Designing a minibinder against a bacterial IstB-like ATP-binding domain-containing protein

Target, a bacterial IstB-like ATP-binding domain-containing protein: MCVTLKHIELLAKGDWIDEPNNLLITGGAGAGKTHVACALCVTTLHQMRTVKYIRANYLLQESAHAHNEDNYYEYSNKMAGYDLLVIDDFGLMDLNLDKCRDLFEIIEARDCRKSTVIISQMPVANWYQLFGDNTYADACLSRMTSKAYRLDFPGRDRRVENK

Starting binder: SNYFAKFMLFVFSVIRSGKMVLIFAMFIMKVQEDEENAKETLKEFFEKMEKYVKDKKDKKKLKKMKKLLFENADEFLEQFIDELD

Predicted structure:
Amino acid sequence: MCVTLKHIELLAKGDWIDEPNNLLITGGAGAGKTHVACALCVTTLHQMRTVKYIRANYLLQESAHAHNEDNYYEYSNKMAGYDLLVIDDFGLMDLNLDKCRDLFEIIEARDCRKSTVIISQMPVANWYQLFGDNTYADACLSRMTSKAYRLDFPGRDRRVENK
Amino acid sequence: SNYFAKFMLFVFSVIRSGKMVLIFAMFIMKVQEDEENAKETLKEFFEKMEKYVKDKKDKKKLKKMKKLLFENADEFLEQFIDELD
Repeated sequence: MCVTLKHIELLAKGDWIDEPNNLLITGGAGAGKTHVACALCVTTLHQMRTVKYIRANYLLQESAHAHNEDNYYEYSNKMAGYDLLVIDDFGLMDLNLDKCRDLFEIIEARDCRKSTVIISQMPVANWYQLFGDNTYADACLSRMTSKAYRLDFPGRDRRVENK
Repeated sequence: SNYFAKFMLFVFSVIRSGKMVLIFAMFIMKVQEDEENAKETLKEFFEKMEKYVKDKKDKKKLKKMKKLLFENADEFLEQFIDELD
């Protein structure tokens, strides 16, 4: 489902970073989503706010590393503290119970406190499949999607175009 | 000339708010959805940015970039669409 001009006008009336609201950027392959994320980072830095951009798989790798060094609490508090956290390539990673827990802790700590941008090629409806049947799925997804703006990029993924 | 790179540097130099980010995102999405009308979509992008850009130096950048891209619209849009694939 493509975002209409009316939806953009409604979103543009509010300052979603300060309320805060999350932003879910989904849709087909290509660099358009990443370009929007870069613009978000630059805008937030102009406001003298802190920004972290990270790919989902690397976030989970850093979380696992922090656990191995008995440093996870410091890591998760740092990630919860950024004014804007941008998680790119969400859905291009394997999730197990430990990874879902780590992601949930960060999302929960940010819920209703700081804005999180989640960028994925997968429609939000398919994110339940990514979590599988684990304890954190509903809680994590609920917090990601509650009071979130959604931008759905139309995709021209040539690999699937003729099916 | 690399009009895509010039455009992106311009965008990053003038985007100051979440509203401007949304205007830029809408531009990308409409171009991807309807490439045949990309020139009109580019016109709409600049019209919206002109409403929200308030700084005098940024307005000057916007006017110069608008002129450059419309004088070279076909080449710019070809480059832009290629980068979005």

All structures here are computer models, and every effect on binding is predicted from them rather than measured.

Round 1. Problem: E83->D shortens an acidic side chain in the binder's fourth helix. How does the design fare? Solution: It comes out behind in the prediction, so the starting binder remains the parent sequence. Neither version is placed reliably on the target, leaving no contacts to explain the loss.

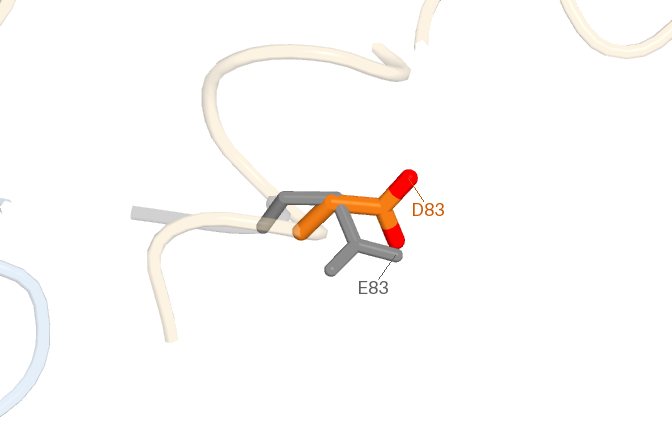
E83->D, with the old binder laid onto the new pose, the old side chain gray and the new one orange; target residues, blue in close-ups, are too distant to appear. Dashes in these pictures mark polar contacts in a single prediction; the discussion ignores those that don't recur across predictions.

Round 2. Problem: What happens when E33->M replaces a charge in binder helix 2 with a flexible, nonpolar side chain? Solution: Predicted affinity is about the same, and the change is not kept. The binder's placement is uncertain with either residue.

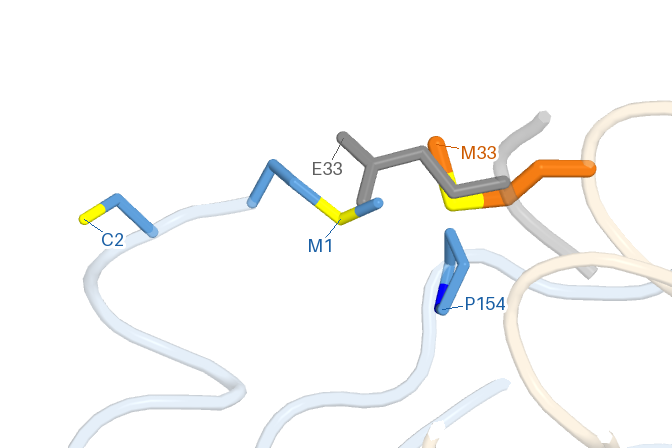
E33->M with target M1, C2 and P154.

Round 3. Problem: F24->N trades an aromatic ring in binder helix 2 for a small polar amide. What is the effect? Solution: The design comes out roughly level in the prediction, and F24 stays. The parent sequence has no dependable pose, whereas this variant is modelled with N24 grazing target H35, V36 and A39. That light contact brings no clear advantage.

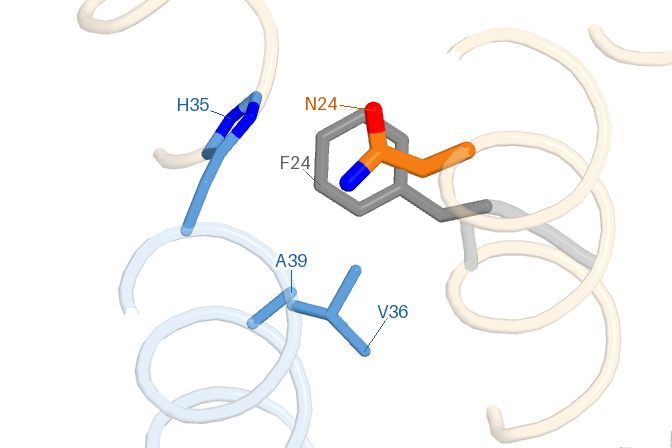
F24->N with target H35, V36 and A39.

Round 4. Problem: How does F24->Q, with an amide one carbon longer, compare with the parent sequence? Solution: It is predicted to bind worse and is dropped. Neither design settles into a trustworthy pose, so contacts cannot say why glutamine and asparagine differ.

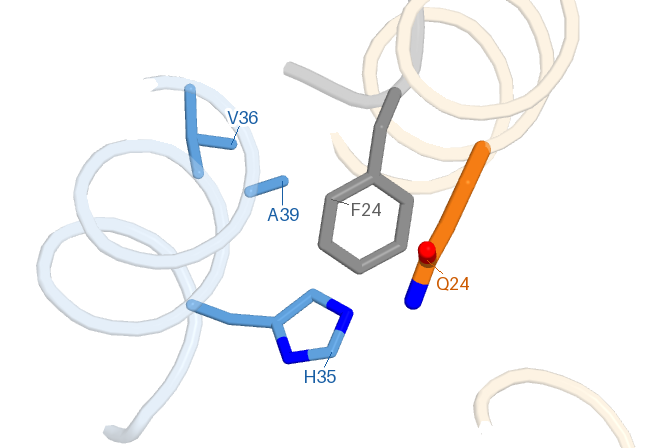
F24->Q with target H35, V36 and A39.

Round 5. Problem: M26->N makes another side chain in binder helix 2 shorter and more polar. What follows? Solution: Predicted affinity hardly moves, and the parent sequence stands. N26 rests against target L5, but M26 has no reliable placement to compare with it.

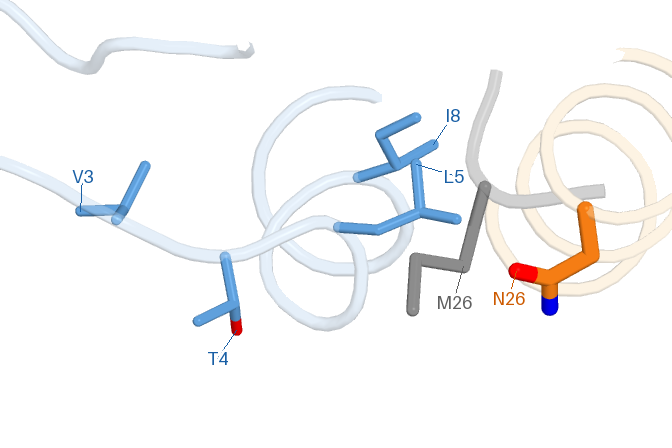
M26->N with target V3, T4, L5 and I8.

Round 6. Problem: F24->M removes a ring from binder helix 2, while L84->F adds one to helix 4. How does the pair do? Solution: The variant is predicted to bind more weakly, and both changes are discarded. The interface is unresolved before and after, and neither change can be blamed alone.

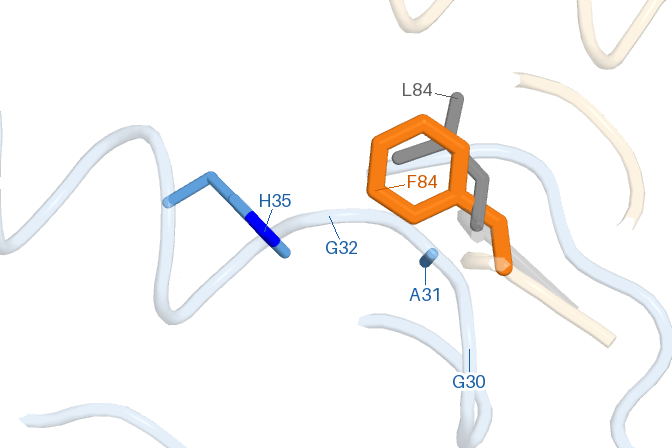
L84->F with target G30, A31, G32 and H35.

Round 7. Problem: M29->Y puts a bulky aromatic in binder helix 2, and E83->L removes a charge from helix 4. What do they do together? Solution: Predicted affinity falls, so neither is kept. With no credible pose for either design, the cause remains open.

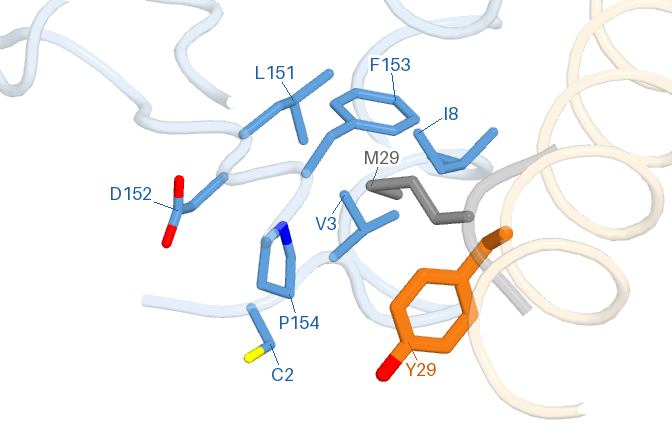
M29->Y with target residues including V3, I8, L151, F153 and P154.

Round 8. Problem: What does L84->T, a smaller and more polar residue in binder helix 4, do? Solution: It is expected to leave affinity about unchanged, and L84 stays. T84 brushes target A31, G32 and H35, while the position of L84 is uncertain. A large nonpolar side chain seems unnecessary here at this stage.

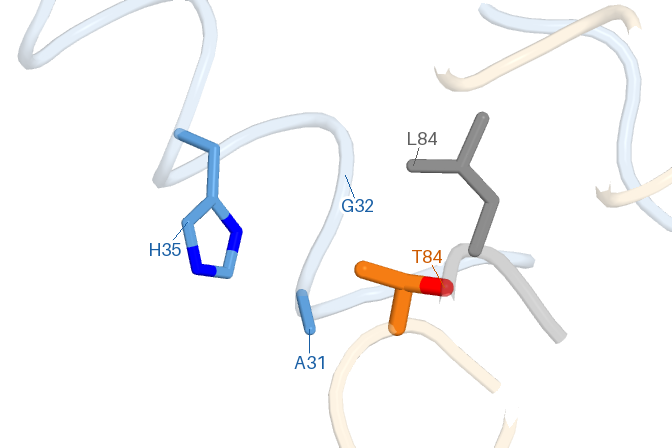
L84->T with target A31, G32 and H35.

Round 9. Problem: F24->I keeps this binder position hydrophobic but swaps the ring for a branched chain. How does it fare? Solution: The change is expected to reduce affinity and is set aside. Neither version docks convincingly, so no contact accounts for the result.

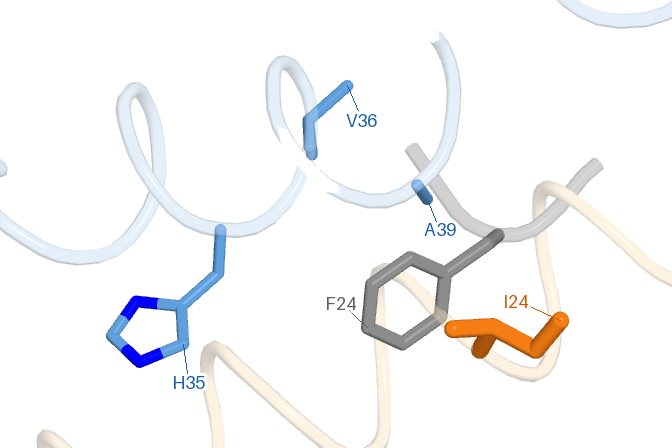
F24->I with target H35, V36 and A39.

Round 10. Problem: A25->L enlarges a small side chain in binder helix 2. What is the result? Solution: The design is predicted to bind worse, and A25 is retained. Leucine may need more room than is available, but without a reliable pose for either design, that is only a guess.

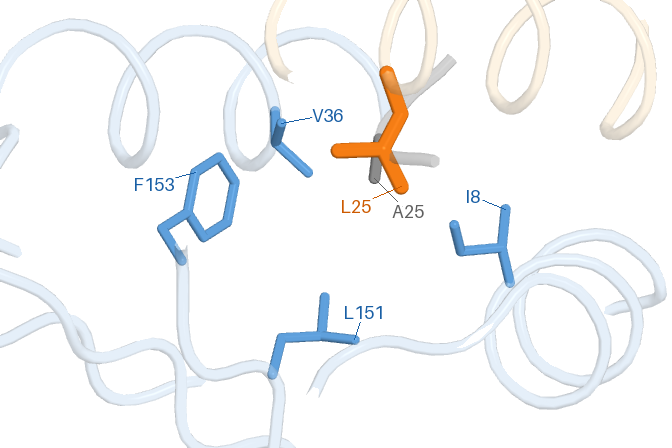
A25->L with target I8, V36, L151 and F153.

Round 11. Problem: What comes of F24->V, which puts a small branched hydrophobe in binder helix 2? Solution: It comes out behind in the prediction, leaving the parent sequence in place. Again there are no dependable contacts to consult. Valine and isoleucine both branch next to the backbone, which helices tend to disfavor, but that would not explain the loss with glutamine.

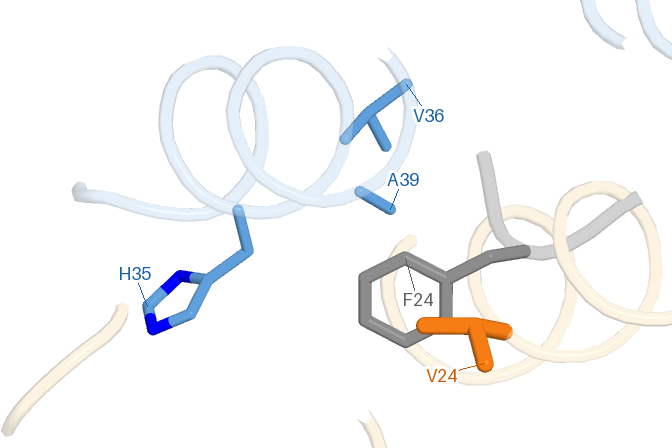
F24->V with target H35, V36 and A39.

Round 12. Problem: M29->I exchanges a flexible hydrophobe in binder helix 2 for a branched one. How does it compare? Solution: It is predicted to bind far more tightly and becomes the parent sequence. A binder that had no settled placement now has one, with I29 nestled against target L151, F153 and P154. A compact, fairly rigid side chain plausibly fits this nonpolar patch better than methionine. The tyrosine result in round 7 is consistent with that reading, although a second change clouds it.

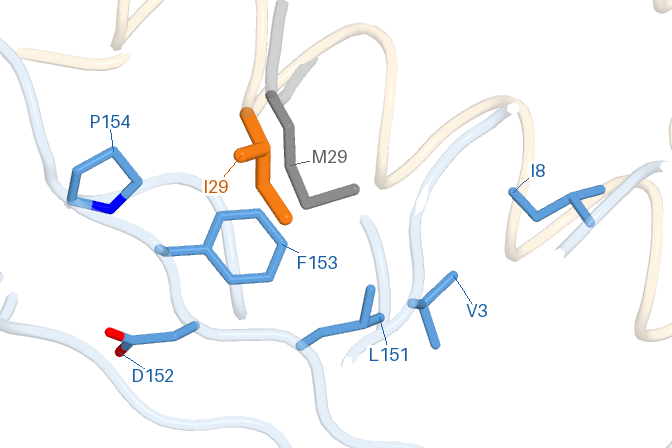
M29->I with target residues including L151, F153 and P154.

Round 13. Problem: With I29 in place, I15->L moves a side-chain branch in the loop before binder helix 2. What happens? Solution: Predicted affinity rises, and L15 is carried forward. I15 only skims target T43 and H46, whereas L15 makes a backbone hydrogen bond with T43. Meanwhile, binder R16 stops packing against target H46, and binder F24 against target H35. Leucine may let the loop adopt a shape whose hydrogen bond outweighs those losses.

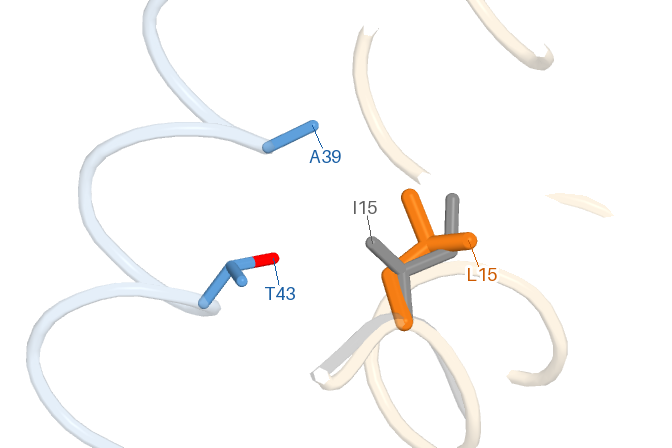
I15->L with target A39 and T43.

Round 14. Problem: K19->L removes a charge from binder helix 2, and Y52->F removes a hydroxyl from helix 3. What is their joint effect? Solution: The pair comes out ahead in the prediction, and both join the parent sequence. K19 lies against target I8 and L11, while L19 lies against L11, A12 and D15 and keeps the backbone hydrogen bond to D15. Y52 has only a glancing contact with target E9, but F52 presses onto I8 and A12. Binder F24 also regains its contact with target H35. The less polar side chains probably cover the nonpolar face of this target helix better, though the round cannot divide the credit.

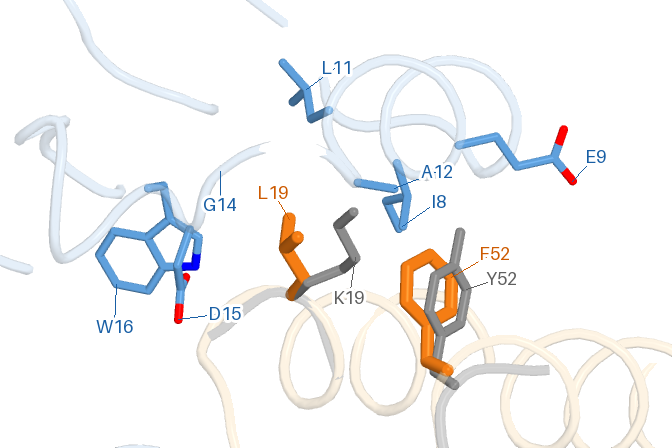
K19->L and Y52->F with target residues including I8, E9, L11, A12 and D15.

Round 15. Problem: In binder helix 2, G18->R adds a long charged side chain and M26->V shortens a nonpolar one. How does this design do? Solution: It is predicted to bind more weakly, and neither change is kept. G18 makes backbone hydrogen bonds to target D15 and W16, while R18 instead hydrogen-bonds to target S115. Binder L19 loses its hydrogen bond to target D15 and its packing with L11 and D15. Binder position 26 shifts from target V3 and L5 to L5 and I8, and binder F24 gains target V36. Arginine may disrupt the close approach that glycine allows, but its effect is not isolated.

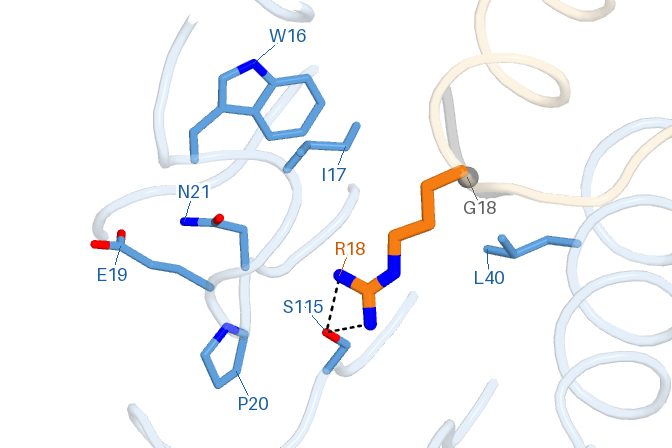
G18->R with target residues including W16, I17, L40 and S115.

The best design overall comes from round 14. It carries I15->L, K19->L, M29->I and Y52->F, has a confidently modelled interface, and is predicted to bind far better than the starting binder.

Final binder: SNYFAKFMLFVFSVLRSGLMVLIFAMFIIKVQEDEENAKETLKEFFEKMEKFVKDKKDKKKLKKMKKLLFENADEFLEQFIDELD

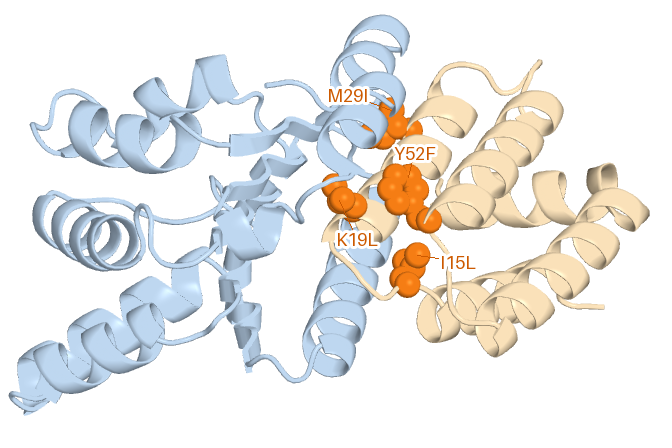
The final complex, with the target pale blue, the binder pale orange and the side chains that differ from the start as orange spheres.

The predictions favor a binder whose second helix lays nonpolar side chains across the target's hydrophobic surface. The clearest preference is for compact, branched I29 against target L151 and F153. Along the same helix, V21 meets target A39, L40 and T43, L22 meets target V3, I8, W16 and L23, and small A25 meets target V36 and L151. Nonpolar L19 and F52 are favored as a pair over target I8, L11 and A12. From binder helix 1, F4 and M8 cover target H35 and F12 covers C38, A39 and V42, although no round tests these positions.

Polar contacts complete the modelled interface. The predictions favor leucine at binder position 15, with its backbone hydrogen bond to target T43, and suggest keeping G18 beside target D15 and W16. Binder R16 and L84 add backbone hydrogen bonds to target Q47 and A31 respectively, and binder K48 forms a salt bridge with target E9.

In the binder, the predictions argue against Q, I or V at position 24, L at 25 and D at 83, and against F24->M with L84->F or M29->Y with E83->L, although all these comparisons involve uncertain poses. With the interface established, they disfavor G18->R with M26->V, a pair that gives up the backbone hydrogen bonds at the start of helix 2.